Target, a TonB C-terminal domain-containing protein from Xanthomonadaceae: MKRVLCDGLALLFCMVSLQAYAEEAELTSRRDHSLNANRDLPITCKQGDLERVPGRTLGQVFGDAWPVQPEPPSPQAHEAARVLAVQSNPALTRGLPPQPGLVVAAVLVDSTGKALDVVPVCATDEGYDVVTKRLLMRARYRPATVNAQPITSVAMVVSRYRNAMFQGNGER

Starting design, a 65-residue minibinder: MEKKRYNVKVKKLPKEYVVNVIVLVIDGDAVPVEVYGDKYIKTRKELDEFLDRIKSQDGEVIIEE

Predicted starting complex, target first:
């Protein structure tokens, strides 16, 4: 009798824990990867997106190319890497699918602001990954910092393909 | 506050201009990059009018010809 009751409670506790964990997940695109704790979180895409690296963390994706960072001495003593400039080029949309699309990419940015690698992690549709990688490998970045020291870290970039010409004015 | 950077490339062809625009939208640590399709413009006057519309936007404008 007692053994059966204990086994039933253990199963219920495990089920509750799984449910609570799933509801707290934050989108990977919104995380600050200058913080070590975020390297090993599950990659979380928007519901309905294609998962491009299922079952892996960004720490696993980049491996030894992304060293563990110093811990910041205070909450204000770190900055994430981010994209500063992307080269515009005619024919960037050649060969893309006809519908609008979106790719979330993780970009490994070295301490000088150069892209070392671009990994698409979420996408709304097939067919955008190659252009996204090409575009973001050539972009210019601000490196992440901890205690004002530039470090190798991940910039999160969301590439939206509008499949429309820019109108130049607000009303669209 | 949202900031924008307009990256505009103009390529001159024998009979027209080809213009491509990429917009960076600064929104926290994840920066949306908006990629538009190519625009074909026949005359310099039409091109200058289009570039003026972009320049009237709030944000930084970088034009390469």
């Amino acid at each position: 009798m007692k053994r059966v009751l204990c086994d039933g409670l253990a199963l219920l506790f495990c089920m509750v824990s799984l449910q609570a964990y799933a509801e707290e997940a934050e989108l990977t695109s919104r995380r600050d990867h200058s913080l070590n704790a975020n390297r090993d979180l599950p990659i979380t895409c928007k519901q309905g997106d294609l998962e491009r690296v299922p079952g892996r963390t960004l720490g696993q994706v980049f491996g030894d190319a992304w060293p563990v960072q110093p811990e910041p001495p205070s909450p204000q003593a770190h900055e994430a890497a981010r994209v500063l400039a992307v080269q515009s080029n005619p024919a960037l949309t050649r060969g893309l699918p006809p519908q609008p699309g979106l790719v979330v990419a993780a970009v490994l940015v070295d301490s000088t602001g150069k892209a070392l690698d671009v990994v698409p992690v979420c996408a709304t549709d097939e067919g955008y990954d190659v252009v996204t990688k090409r575009l973001l490998m050539r972009a210019r970045y601000r490196p992440a910092t901890v205690n004002a020291q530039p470090i190798t870290s991940v910039a999160m970039v969301v590439s939206r393909y509008r499949n429309a010409m820019f109108q130049g004015n607000g009303e669209r | 506050m949202e900031k924008k950077r307009y990256n505009v490339k103009v390529k001159k062809l024998p009979k027209e201009y080809v213009v491509n625009v990429i917009v960076l939208v600064i929104d926290g640590d994840a920066v949306p990059v908006e990629v538009y399709g190519d625009k074909y413009i026949k005359t310099r006057k039409e091109l200058d009018e289009f570039l003026d519309r972009i320049k009237s936007q709030d944000g930084e404008v970088i034009i390469e010809e």

The site centres on two target strands and the stretches that follow them. Binder strand 3 pairs with the target's Val157 to Arg162 strand through backbone hydrogen bonds, while binder strands 1 and 2 lie against target Leu84 to Pro90. Further along, target Phe166 rests against the binder's sheet and helix. Residues numbered up to 65 below belong to the binder, and higher numbers to the target.

All structures and binding changes described here are computational predictions, not experimental observations. Each design makes one swap in the parent, meaning the best design so far.

## Design 1: Tyr36→Ile

Tyr36→Ile, in strand 3, ranks worse than the parent. The tyrosine lies against target Arg162 and Phe166, whereas isoleucine meets Met165 and Phe166 and leaves Arg162. The binder shifts, and despite new polar contacts elsewhere, its Gly37 loses a backbone hydrogen bond to Ala164. The broad ring may suit the long arginine side chain better than a short, branched group does.

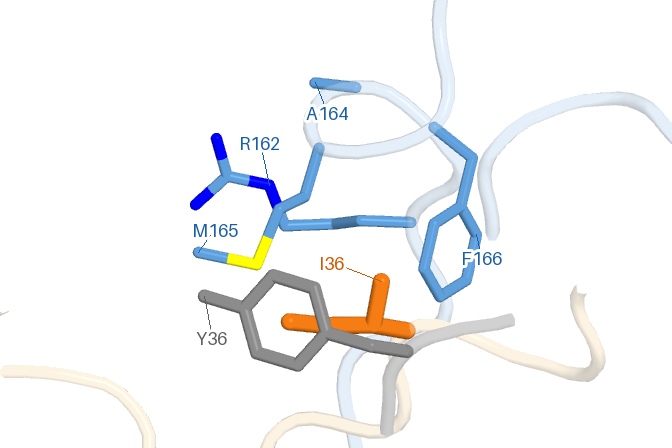
Tyr36→Ile, with the old side chain gray, the new one orange, and target Arg162, Ala164, Met165 and Phe166 blue. Dashes in these pictures mark polar contacts in a single prediction; only those that persist from model to model count as bonds in the text.

## Design 2: Asn20→Glu

Asn20→Glu, in strand 2, is predicted to be highly damaging. Asparagine hydrogen-bonds to target Ser88 and sits against Asn89 and Pro90. Glutamate bonds to Ser88, Thr93 and the Asn89 backbone, but leaves Pro90, and in the shifted pose binder Tyr6 and Val21 lose Phe166. A longer, charged side chain seems to make its hydrogen bonds at the expense of the overall fit.

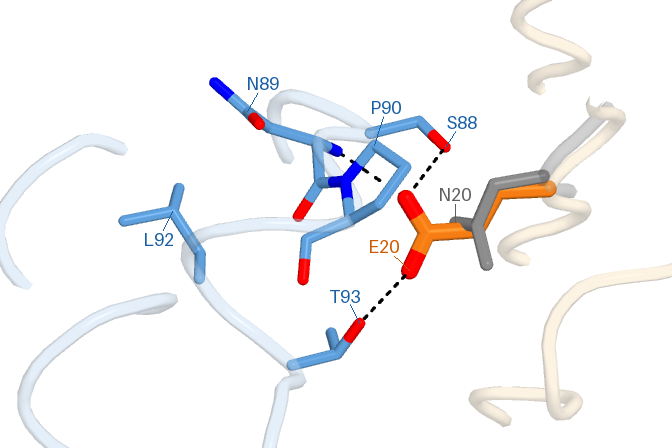
Asn20→Glu beside target Ser88, Asn89, Pro90 and Thr93.

## Design 3: Val21→Thr

With Val21→Thr, in strand 2, the modelled interface improves. Position 21 trades target Phe166 for Met165, as does binder Tyr6. Neighbouring Asn20 gains hydrogen bonds to Thr93 and the Asn89 backbone, while contacts with Leu92 and Arg82 lapse. Threonine keeps valine's strand-friendly branched shape and adds a hydroxyl, and the gain may come from how its surroundings resettle. This design becomes the parent.

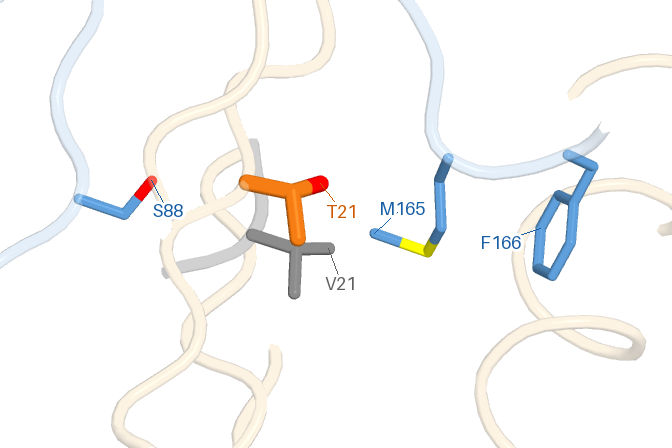
Val21→Thr with target Ser88, Met165 and Phe166.

## Design 4: Lys9→Val

Lys9→Val, in strand 1, is predicted to be harmful. Lysine runs along target Ser88, Asn89 and Pro90. Valine misses Asn89, and binder Val18 also comes away from Pro90. A short, wholly nonpolar side chain may be a poor partner for this largely polar stretch.

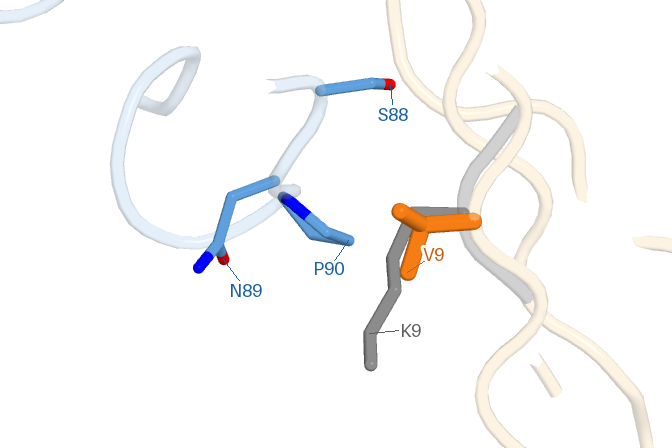
Lys9→Val alongside target Ser88, Asn89 and Pro90.

## Design 5: Thr21→Asn

Thr21→Asn ranks far worse. Threonine rests against target Met165, but with asparagine the binder cannot be placed reliably, so there are no new contacts to compare. Polarity alone is apparently not enough here. Asparagine lacks the branch at the beta carbon that valine and threonine share, and may support the strand less well.

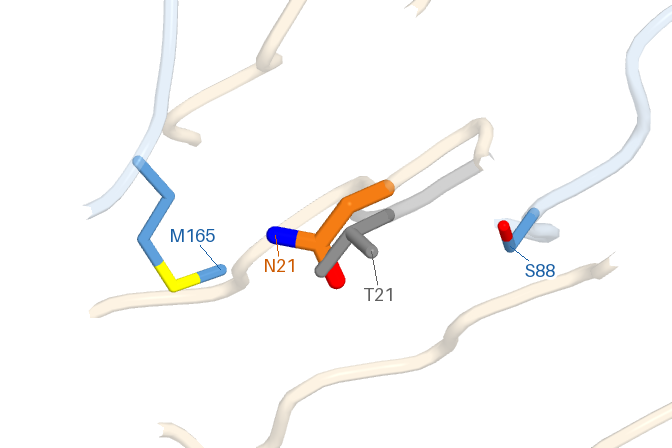
Thr21→Asn shown with target Ser88 and Met165.

## Design 6: Thr21→Phe

The modelled interface deteriorates sharply with Thr21→Phe. The ring contacts target Phe166 in place of Met165, and binder Tyr6 and Tyr36 lose Met165 too. Added contacts from strand 3 to Val158 and Arg160 do not compensate. Taken together, the variants at position 21 suggest a need for a small, beta-branched residue.

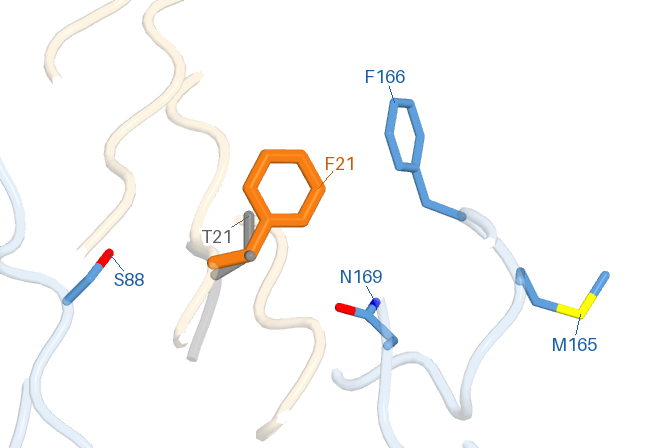
Thr21→Phe with target Ser88, Met165, Phe166 and Asn169.

## Design 7: Val8→Gln

Val8→Gln, in strand 1, is predicted to be strongly deleterious. Valine only grazes target Ser88, yet the glutamine variant has no dependable binding pose. So slight a contact does not explain the result; valine may instead matter to the binder's own fold.

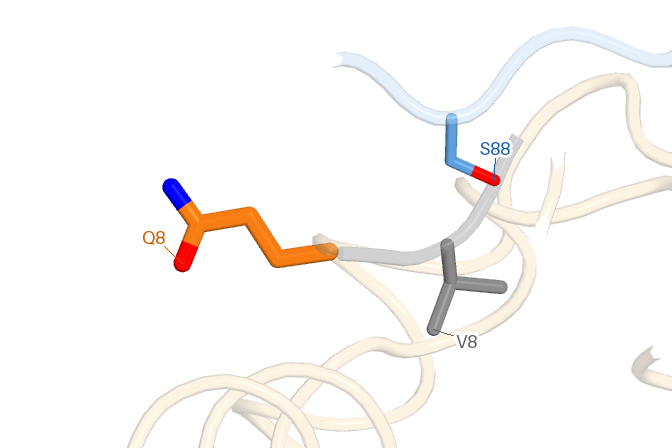
Val8→Gln near target Ser88, with the variant laid onto the parent's pose.

## Design 8: Ile22→Tyr

Swapping Ile22→Tyr in strand 2 gives a design that ranks much worse. Isoleucine fits against target Val86, Ser88 and Leu135, a mostly hydrophobic patch. With tyrosine the position of the binder becomes uncertain, plausibly because a large ring with a polar tip cannot fit the same space.

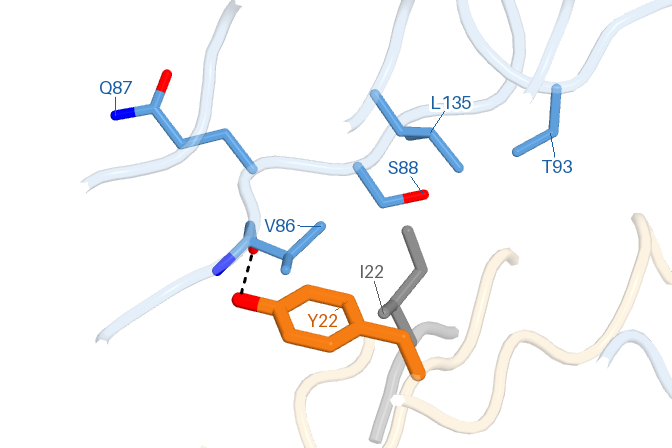
Ile22→Tyr with target Val86, Ser88, Thr93 and Leu135.

## Design 9: Glu34→Pro

Glu34→Pro, in strand 3, is predicted to be very harmful. Glutamate forms salt bridges with target Arg160 and Arg162. Proline makes neither, and the binder moves so that position 34 meets Ser88 and Phe166, while strand 1 loses contacts with Leu84 and Ser88. Proline removes both the charge and a backbone NH, so lost attraction and a distorted strand could each contribute.

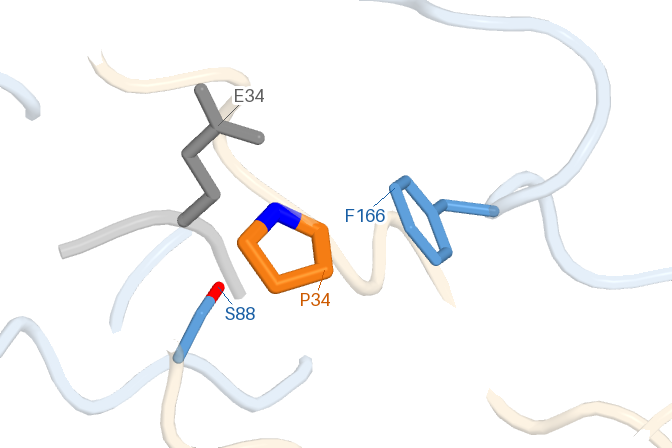
Glu34→Pro with target Ser88 and Phe166, the parent laid onto the new pose.

## Design 10: Pro32→Asn

Pro32→Asn, also in strand 3, is predicted to be beneficial. Proline hardly reaches target Val158 and Arg160, whereas asparagine settles against Val158. Binder Glu34 gains packing against Arg162, though Lys9 loses Pro90. Removing proline may let the pairing strand lie more naturally, so the benefit need not be specific to asparagine. The swap is carried forward with Thr21.

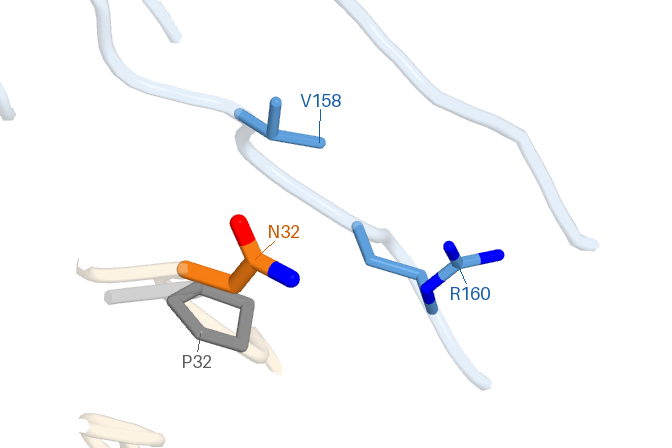
Pro32→Asn opposite target Val158 and Arg160.

## Design 11: Gly37→Ser

Gly37→Ser, in the loop after strand 3, ranks better. In the parent, glycine only brushes target Arg162 and Arg172. Serine hydrogen-bonds to the Arg162 backbone through both its own backbone and its hydroxyl, and lies against Asn163 and Ala164. Binder Lys9 regains Pro90, while Tyr36 gives up Ala164. Serine probably secures the end of the strand pairing, and it joins Thr21 and Asn32 in the parent.

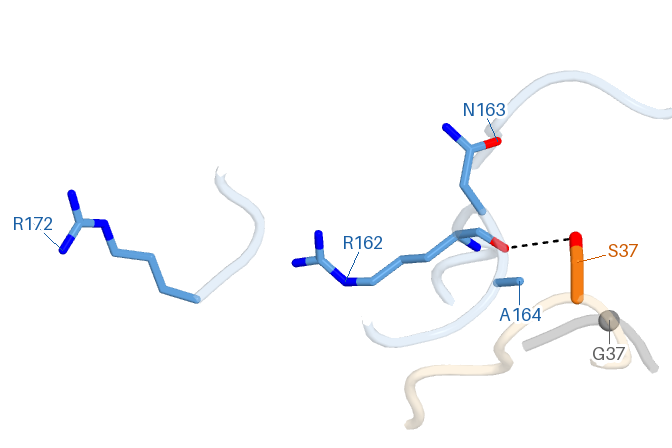
Gly37→Ser with target Arg162, Asn163, Ala164 and Arg172.

## Design 12: Ile54→Met

Ile54→Met, in the helix, is predicted to be neutral. Both side chains contact target Met165 and Phe166, which suggests that either hydrophobic shape can cover this pair. The parent keeps isoleucine.

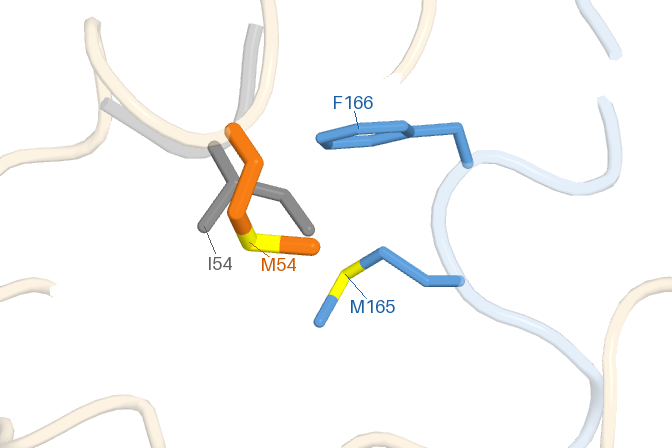
Ile54→Met against target Met165 and Phe166.

## Design 13: Val8→Pro

Val8→Pro is predicted to be severely damaging. Valine's marginal contact with target Ser88 gives way to a complex with no trustworthy arrangement. Proline generally fits poorly within a sheet, so a disrupted strand 1 is a likelier cause than the loss of that contact.

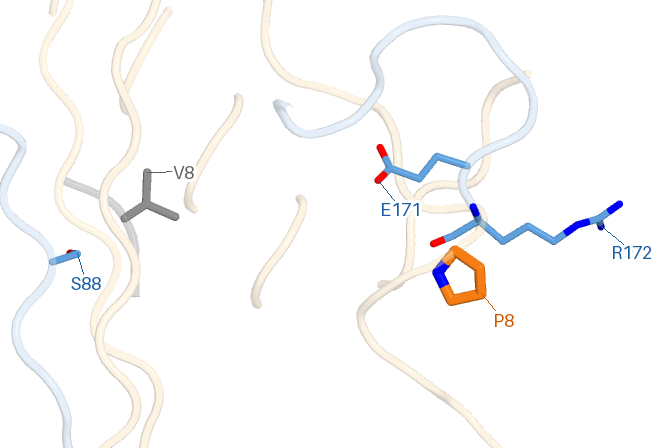
Val8→Pro laid onto the parent's pose, with target Ser88, Glu171 and Arg172.

## Design 14: Val35→Tyr

With Val35→Tyr, in strand 3, the modelled interface deteriorates greatly. Tyrosine keeps valine's contacts with target Leu135 and Tyr161 and its backbone bonds to Arg160 and Arg162, and even adds a hydrogen bond to Ser159. However, binder Ile22 loses Leu135, Lys9 loses Asn89 and Ser37 loses Ala164. The extra bulk appears to loosen the surrounding fit.

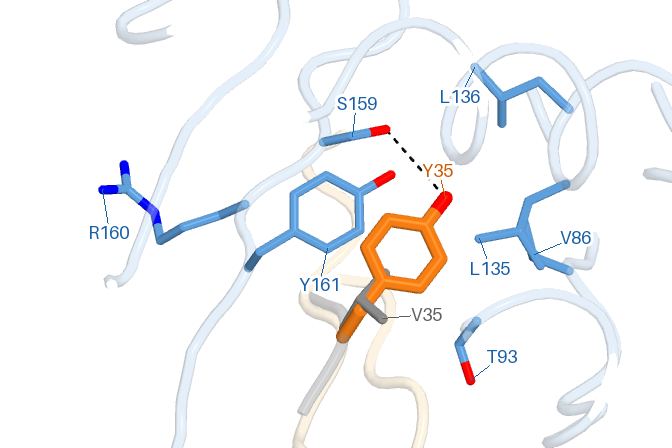
Val35→Tyr among target Val86, Leu135, Ser159 and Tyr161.

## Design 15: Arg5→Phe

Arg5→Phe, in strand 1, is predicted to be tolerated, with no clear gain. Arginine donates a hydrogen bond to the backbone of target Leu84, while phenylalanine finds no consistent partner. That bond therefore seems to contribute little. The swap is not kept.

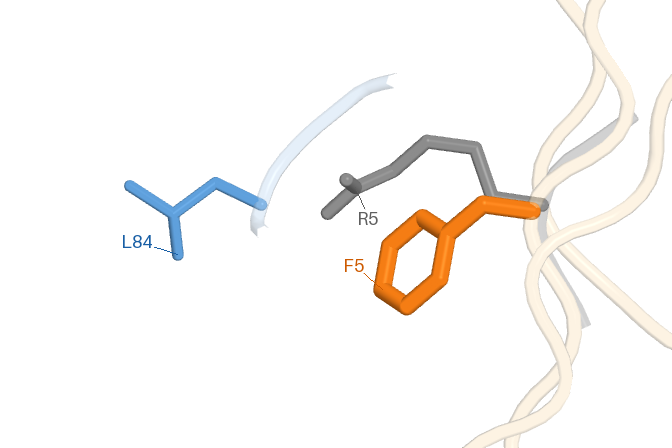
Arg5→Phe near target Leu84.

## Design 16: Val8→His

Val8→His ranks far worse than the parent. Valine scarcely meets target Ser88, and histidine, like glutamine and proline, leaves the binding pose unresolved. The same result from such different residues points to a structural role for valine, though the interface contacts cannot confirm it.

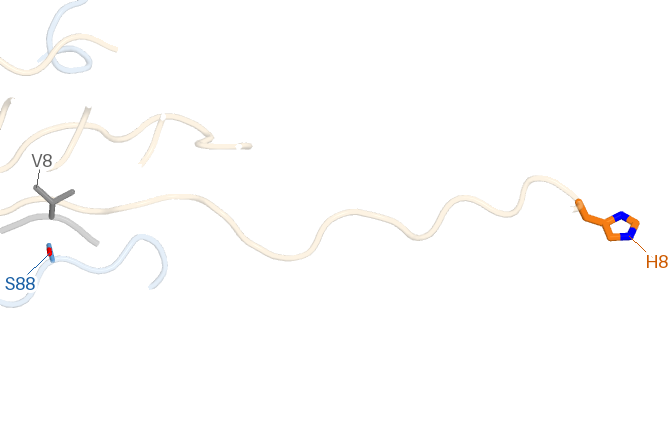
Val8→His near target Ser88, with the variant superimposed on the parent's pose.

## Design 17: Lys9→Thr

Lys9→Thr is predicted to be harmless, ranking about level with the parent. Threonine gives up lysine's reach to target Asn89 and Pro90, but keeps the backbone bond to Ser88 and adds hydrogen bonds to that residue's side chain and backbone. These may offset the lost packing, something valine's side chain cannot do, although valine is tested in an earlier parent. Lysine stays.

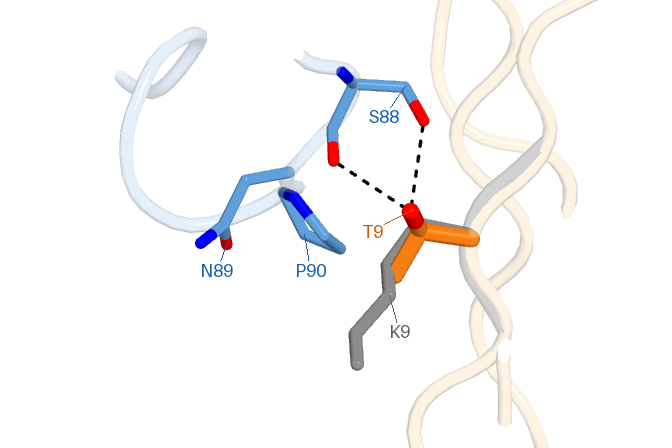
Lys9→Thr alongside target Ser88, Asn89 and Pro90.

## Design 18: Asp29→Asn

Asp29→Asn, in the loop before strand 3, leaves the ranking essentially unchanged. Aspartate sits at the fringe of target Arg82 and Arg142, and asparagine hydrogen-bonds to Arg142. The new bond may simply replace a loose charge attraction. The parent is retained.

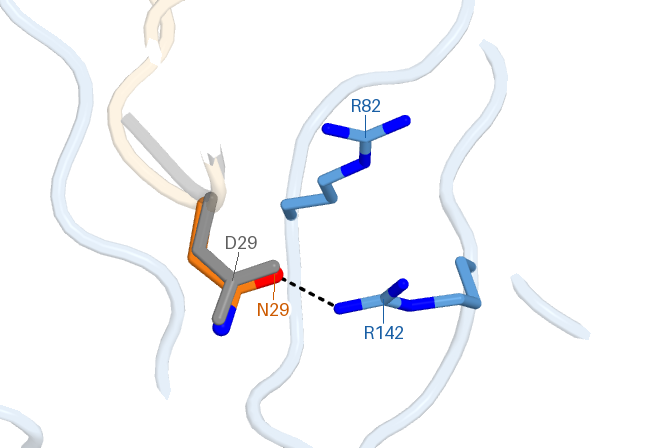
Asp29→Asn with target Arg82 and Arg142.

## The resulting binder

The best overall is design 11, which carries Val21→Thr + Pro32→Asn + Gly37→Ser and ranks far better than the start, with a confidently predicted interface.

Its sequence: MEKKRYNVKVKKLPKEYVVNTIVLVIDGDAVNVEVYSDKYIKTRKELDEFLDRIKSQDGEVIIEE

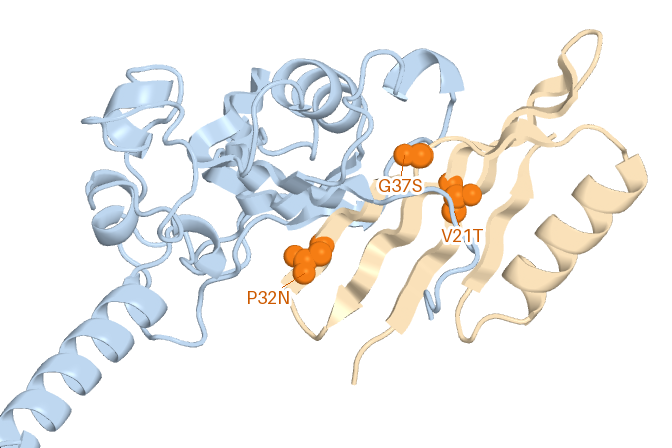
The whole final complex, with the target pale blue, the binder pale orange and the side chains that differ from the start as orange spheres.

## What the target wants

The predictions favor a regular binder strand paired with target Val158 to Arg162. Binder Val33 and Val35 supply backbone bonds and compact hydrophobic packing, Glu34 offers a negative charge to Arg162, and Tyr36 spans Arg162 and Met165. Asparagine is preferred to proline at 32, and serine to glycine at 37.

Along target Val86 to Thr93, they favor a short, neutral amide at binder position 20, a branched aliphatic residue at 22, and lysine or threonine at 9. Target Met165 is best met by a small, beta-branched residue at 21, preferably threonine, with binder Phe50 and a hydrophobic residue at 54 covering both Met165 and Phe166. Positions 5 and 29 look more permissive, on the evidence of one swap each.

The changes predicted to cost most are aromatic rings at 21, 22 or 35, glutamate at 20, asparagine at 21, proline at 34, and every tested replacement of Val8, despite its slight contact with the target. Extra hydrogen bonds are not expected to help when the side chain that makes them unsettles the packing around it.